# Designing a minibinder for a DPANN phosphatase

The target is a phosphatase from the DPANN group.

Target sequence: MITGLQNILDTELEKMIEYIKGDLFDAETDALAHGCNTIGKMNAGIAKEFKKRFPEMYEDYKARCRKGLFLPGKGYIFKNYKKPHIINLGTQCDEGASIYYVEKSLGWLYDSYKEIGLKDVAIPKIASGLGGLEWPDVEKVLKDYFYNSDLLIQVREKD

Starting binder: MKELLEDFIKFLKEKVSEEVDGELAEDDEGNVFLFVRYPKPGSKDIETSIGLKAPPDASEEDAKKYFIEFLEALAEDIKSDKLYEYLEELRR

Here is the predicted structure of the unmutated complex.
């Protein structure tokens, strides 16, 4: 049936991943997600802005790292009383960002977003740039999980 | 202040859920933070944090407002008659 072919083609497009020119922090999504180390520091790049804007999140993140409660390849959600919530993804170990840990932490988000109740999430270009990974490699992992998901991912980049 | 939040953490663990981990912290500006950490009920792999910031110079009215909002968010995940009663008592 031709109708079935059209649905297959729509499913194979980048339907649930949007690329938006704009400040991540202007997103009106249910949550913002970003890549984190597990040593408790948000001192460079976009991490400094997360620390500045969400001091409760940062202090909790620092405490989780100190107590060994946030490990590479893991993720967790910090709930604000109003949106957006913050999703911390353990994309880095002591030796820097790792595509393995990007895959594991995004996998956690993929397995969890329905139960958390998220319809959309905004992200930067996770782990690339200062993180040292190539965006096409990270992007492939993102697409493998979310291309056909019910979670709308907004990838945001300033001009 | 700190003593009230310490009593609240004890209440959570003893009357609401043993799986809840509550913690106080301070930053170098004198802000006191309360964190409540828990696995989402029914989904042990979904670690959740909720936080409250208590600045040293916040008005008593604002501090109470933010504490109530914090409790409302916590109660959405942790369905407990004891927590609901605590929240209703504060709203009076």
């Amino acid at each position: 049936m031709i109708t079935g072919l059209q649905n297959i083609l729509d499913t194979e497009l980048e339907k649930m991943i949007e690329y938006i020119k704009g400040d991540l922090f202007d997103a009106e999504t249910d949550a913002l997600a970003h890549g984190c180390n597990t040593i408790g520091k948000m001192n460079a790049g976009i991490a400094k802005e997360f620390k500045k804007r969400f001091p409760e999140m940062y202090e909790d993140y620092k405490a989780r790292c100190r107590k060994g409660l946030f490990l590479p390849g893991k993720g967790y959600i910090f709930k604000n009383y109003k949106k957006p919530h913050i999703i911390n993804l353990g994309t880095q170990c002591d030796e820097g960002a790792s595509i393995y840990y990007v895959e594991k932490s995004l996998g956690w988000l993929y397995d969890s977003y329905k139960e958390i109740g998220l319809k959309d999430v905004a992200i930067p270009k996770i782990a690339s740039g200062l993180g040292g990974l190539e965006w096409p490699d990270v992007e492939k992992v993102l697409k493998d999980y979310f291309y056909n998901s019910d979670l709308l991912i907004q990838v945001r980049e300033k001009d | 202040m700190k003593e009230l939040l310490e009593d609240f953490i004890k209440f959570l663990k003893e009357k609401v859920s043993e799986e809840v981990d509550g913690e106080l912290a301070e930053d170098d500006e004198g802000n006191v933070f309360l964190f409540v950490r828990y696995p989402k009920p029914g989904s042990k792999d979904i670690e959740t944090s909720i936080g409250l910031k208590a600045p040293p110079d916040a008005s008593e009215e604002d501090a109470k407002k933010y504490f109530i909002e914090f409790l409302e968010a916590l109660a959405e995940d942790i369905k407990s008659d004891k927590l609901y009663e605590y929240l209703e008592e504060l709203r009076r």

All structures and binding effects described here are computed predictions, not measurements.

## The third strand and its neighbors

Q: Binder Gly51 only grazes target Glu56, Phe78 and Lys79. What does Gly51Ala do?

A: It is predicted to stabilize the complex and becomes the baseline. Ala51 packs against target Phe78, and its backbone hydrogen-bonds to Tyr81. The methyl group probably fills a small gap and steadies the strand.

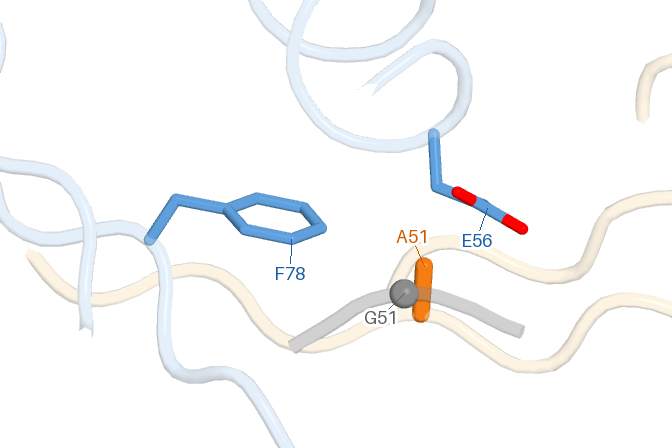
Gly51Ala near target Glu56 and Phe78, with the old side chain gray, the new one orange and target residues blue. These views use one predicted model apiece and draw its polar contacts as dashes; a bond that most other predictions lack is treated as absent in the text.

Q: What about Thr48Tyr + Leu52Ile + Glu69Ile? Binder Thr48 rests on target Ile77 and Lys79, its backbone bonded to Arg64. Leu52 brushes target Tyr81, and Glu69, in the second helix, packs against it.

A: The calculation is indifferent, so the baseline stays. All three replacements keep the old contacts, suggesting some tolerance at these positions.

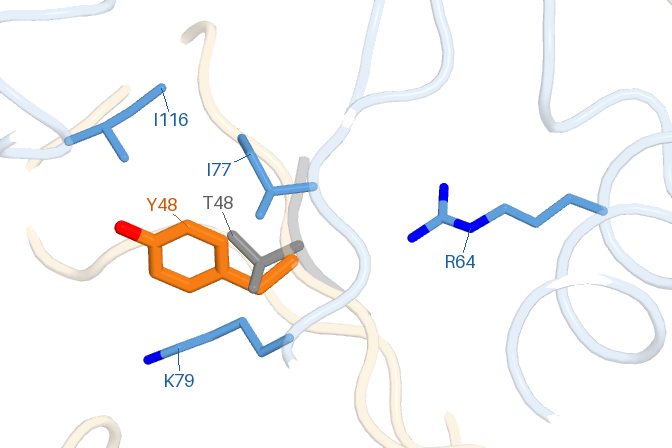
Thr48Tyr beside target Arg64, Ile77 and Lys79.

Q: How does Asp21Trp + Arg37Met + Ser49Trp + Ile50Phe fare? Binder Asp21 and Arg37 form salt bridges with target Lys67 and Asp60, respectively, and Ile50 touches Tyr81. Ser49 hydrogen-bonds to target Asp60 and Arg64 and pairs its backbone with Ile77 and Lys79.

A: This candidate is strongly disfavored by the calculation and has no reliable binding pose. Tryptophan may be too large for the serine's site, though two salt-bridging side chains disappear as well.

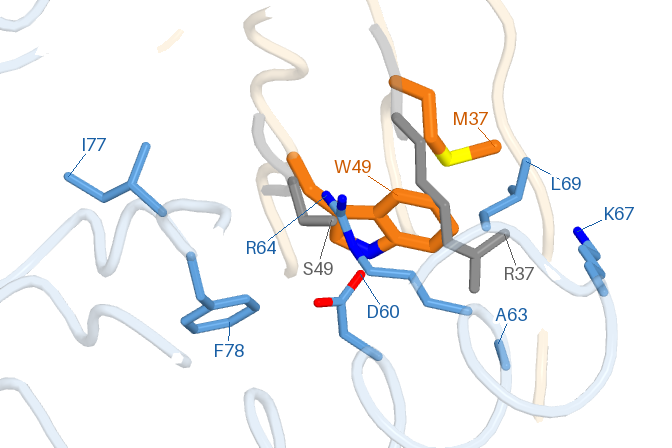
Ser49Trp and Arg37Met near target Asp60, Arg64 and Phe78.

Q: And Phe35Tyr + Ser49Asn + Ile50Val + Ala73Leu? Besides changing binder Ser49 and Ile50, this replaces Phe35, which lies against target Glu59 and Asp60, and Ala73, which meets Tyr81.

A: A much weaker binder is expected, again without a dependable pose. Asparagine may not reproduce serine's hydrogen-bond geometry, but no mutation can be singled out.

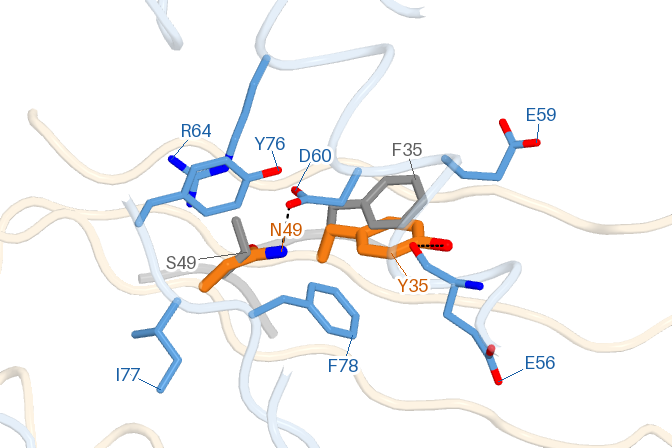
Ser49Asn and Phe35Tyr near target Glu59, Asp60 and Arg64.

Q: Binder Glu47 forms a salt bridge with target Arg64 and backbone-pairs with Ile77. What follows from Glu47Val?

A: It is computed to be unfavorable. Val47 keeps the pairing and trades the salt bridge for packing on target Tyr76 and Trp108. Binder Asp45 and Ile46 lose contacts with the target's helix, so the branched side chain may disturb their loop.

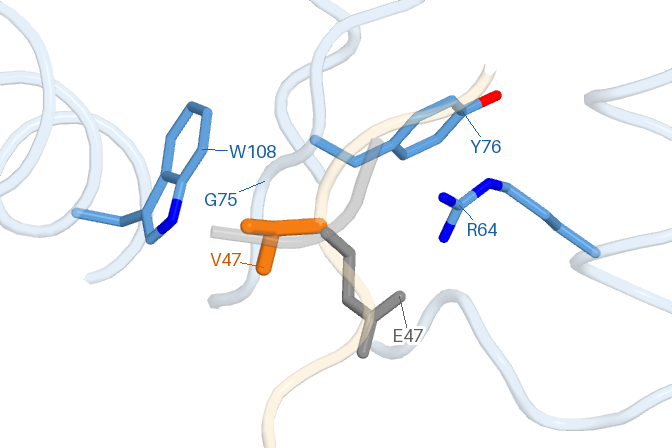
Glu47Val near target Arg64, Tyr76 and Trp108.

## The sheet facing the target

Q: What happens with Phe35Glu, replacing the second-strand ring that covers target Glu59 and Asp60?

A: The mutation is expected to hurt. Glu35 still touches Glu59 but brings negative charge close to both acids, making repulsion the likely cause.

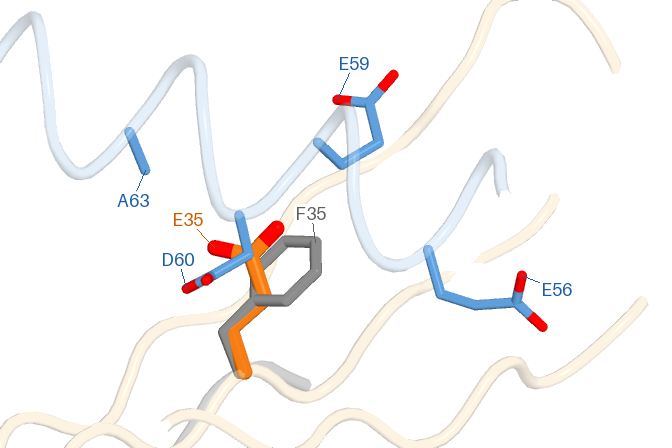
Phe35Glu facing target Glu59 and Asp60.

Q: How does Ala25Val + Phe35Leu + Thr48Val compare? Binder Ala25 has no steady target contact, Phe35 covers the same two acids, and Thr48 rests on target Ile77 and Lys79.

A: The calculation favors it, and all three mutations enter the baseline. Leu35 and Val48 preserve the earlier contacts, while Val25 brushes target Glu59 and Arg66. Binder Arg37 gains packing on target Lys67 and Leu69, although Asp21 and Glu47 lose their salt bridges. Valine suits strands, which may contribute, but the credit cannot be divided.

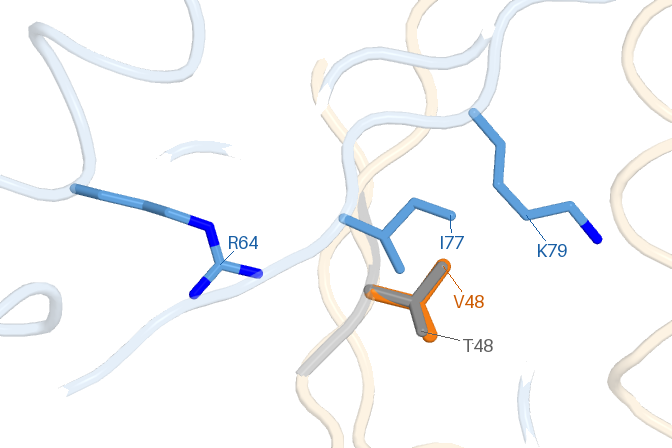
Thr48Val beside target Arg64, Ile77 and Lys79.

Q: What comes of Val16Leu + Val48Asn + Ser49Glu + Ala51Gly? Binder Val16 makes no lasting target contact, while the other three line the target strand, touching Ile77, Phe78 and Lys79 between them.

A: The set is predicted to destabilize the complex greatly, and no trustworthy pose emerges. Glu49 would probably sit against target Asp60, and Gly51 reverses an earlier gain. Asparagine is also a poor strand former, so several causes are plausible.

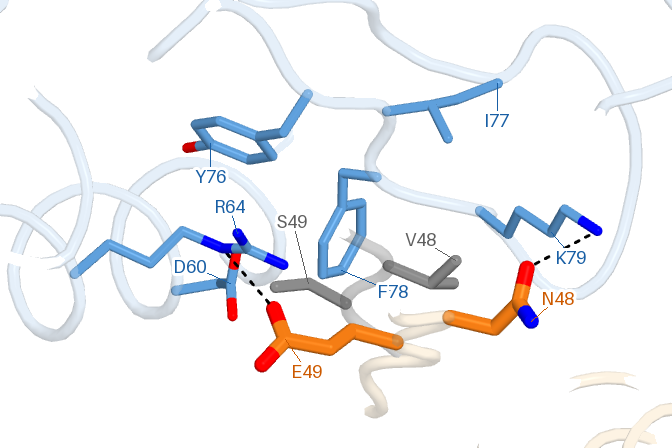
Ser49Glu and Val48Asn near target Asp60, Arg64 and Ile77.

## The loop before the third strand

Q: Binder Lys40 leans on target Glu115 and Ile116. Does Lys40Leu matter?

A: Predicted binding is about the same, and the baseline holds. Leucine makes both contacts, suggesting that the positive charge contributes little.

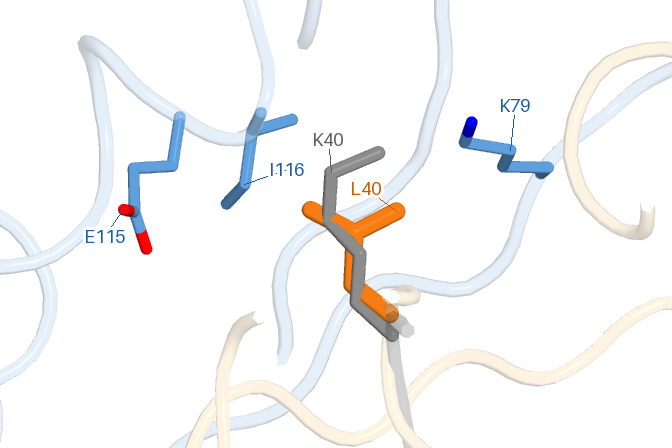
Lys40Leu beside target Glu115 and Ile116.

Q: What if Lys40Leu is combined with others, in Asp27Asn + Lys40Leu + Ser43Glu + Lys53Met? Binder Asp27 and Ser43 skim target Glu59 and Glu115, respectively, and Lys53 packs on Glu56.

A: The candidate is neither favored nor disfavored, and is not kept. Met53 retains the packing, Leu40 touches only Glu115, and Glu43 approaches that same acid. Like charges may be easier to accommodate in a loop than at position 35.

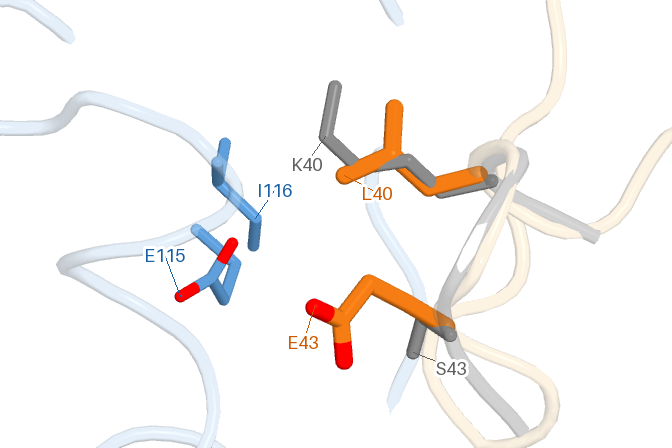
Lys40Leu and Ser43Glu near target Glu115 and Ile116.

Q: Binder Glu47 now holds the target only through backbone pairing with Ile77. What is the effect of Glu47Gly?

A: No real change is computed, so glutamate remains. The pairing survives without a side chain, which suggests that valine's earlier penalty came more from its shape than from the missing acid.

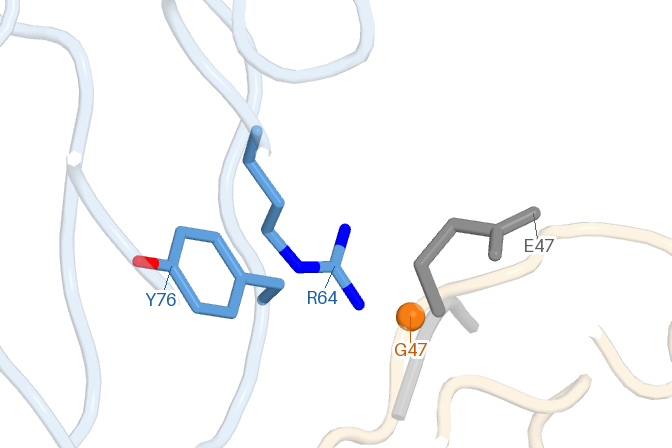
Glu47Gly near target Arg64 and Tyr76.

Q: How does Asp21Val + Asp45Glu + Ile46Pro + Ala54Ile turn out? Binder Asp21 hardly reaches target Lys67, Asp45 makes a backbone hydrogen bond to Trp108, and Ile46 packs on Ser112, Glu115 and Ile116. Ala54 has no steady partner.

A: This is expected to be a stronger binder and becomes the baseline. The backbone of Pro46 hydrogen-bonds to target Arg64, while the other three new residues make no steady target contact. Binder Glu47 now packs on target Trp108 and hydrogen-bonds to it. Proline may fix the loop in a useful shape, but it is never tested alone.

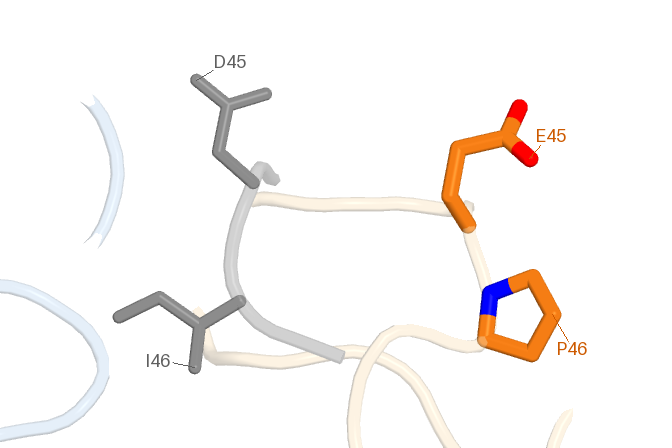
Ile46Pro and Asp45Glu, with the old binder laid onto the new pose and no target residue close enough to draw.

Q: Binder Lys40 now rests on target Ser112 and Ile116. What does Lys40Gly change?

A: The predicted effect is neutral, leaving the baseline in place. Those contacts vanish, as does the salt bridge from binder Arg37 to target Asp60, so neither seems essential here.

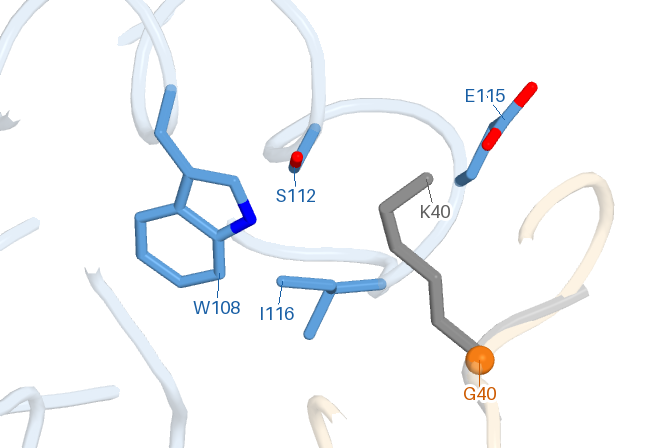
Lys40Gly near target Ser112 and Ile116.

## The second helix and the rim

Q: Binder Asp77 forms a salt bridge with target Lys79. How does Asp77Tyr do?

A: The calculation disfavors it. Tyr77 packs on target Lys79 and His85 and hydrogen-bonds to the histidine, but this apparently does not repay the lost charge pair.

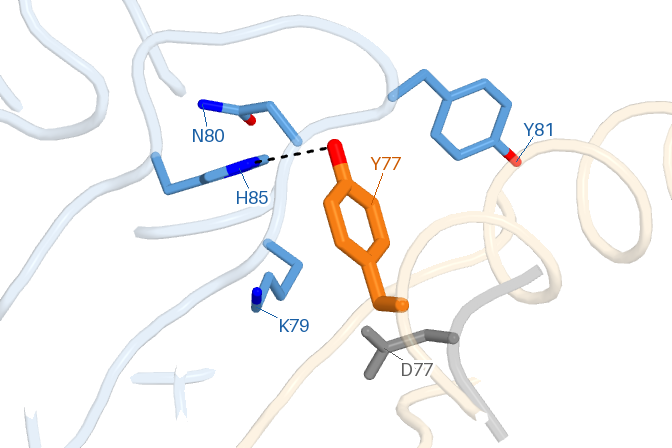
Asp77Tyr beside target Lys79 and His85.

Q: What about Glu23Tyr + Lys40Gln + Phe70Val? Binder Glu23 forms a salt bridge with target Arg66 and touches Lys67, Lys40 meets Ser112 and Ile116, and Phe70 packs on Tyr81.

A: Together they are computed to be highly unfavorable. Tyr23 packs on target Ala63 and Lys67 without the salt bridge, Gln40 makes only glancing contact, and Val70 loses touch with Tyr81. Since position 40 tolerates leucine and glycine, the other two mutations are likelier culprits.

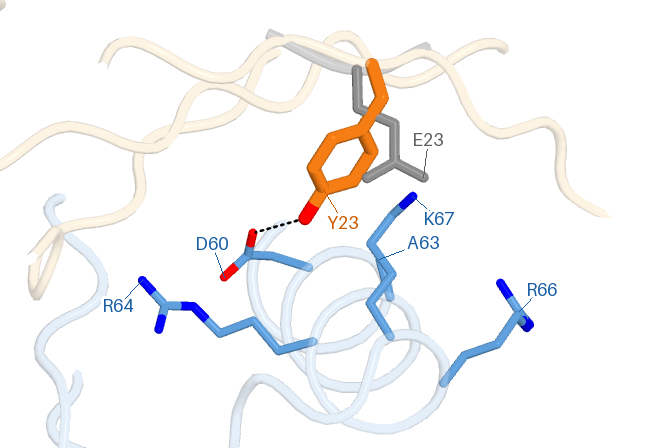
Glu23Tyr near target Ala63, Arg66 and Lys67.

Q: Does Glu18Ser, at a binder loop position with no steady target contact, make a difference?

A: It is expected neither to help nor to hurt, and is not adopted. Serine likewise stays clear of the target.

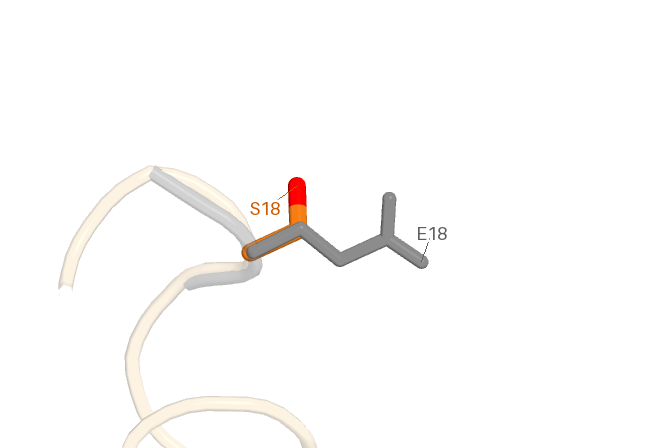
Glu18Ser, with no target residue near enough to draw.

## The whole interface

The best design carries Asp21Val + Ala25Val + Phe35Leu + Asp45Glu + Ile46Pro + Thr48Val + Gly51Ala + Ala54Ile. It is predicted to bind far more strongly than the starting design, with a confidently modelled interface.

Final binder: MKELLEDFIKFLKEKVSEEVVGELVEDDEGNVFLLVRYPKPGSKEPEVSIALKIPPDASEEDAKKYFIEFLEALAEDIKSDKLYEYLEELRR

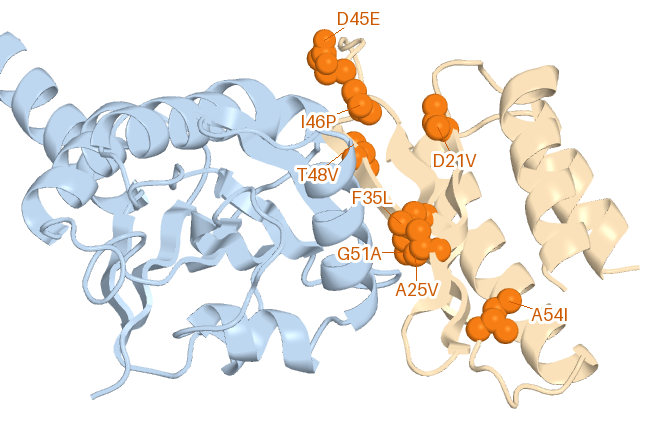
The final complex, with the target pale blue, the binder pale orange and side chains that differ from the start as orange spheres.

The predictions favor a binder strand, residues 47 to 51, running along target Ile77 to Tyr81. Alanine beats glycine at binder position 51, against target Phe78. Serine appears to suit position 49, between target Asp60 and Arg64: every larger replacement loses the pose, although always alongside other mutations.

Around that strand, they favor a nonpolar side chain at binder position 35 and an acid at 77, facing target Lys79. With less certainty, they support an acid at 23 for target Arg66, phenylalanine at 70 for Tyr81, valine at 48 and proline at 46. Position 40 is permissive. The changes to avoid are negative charge at 35, valine at 47, and trading the salt bridge at 77 for aromatic packing.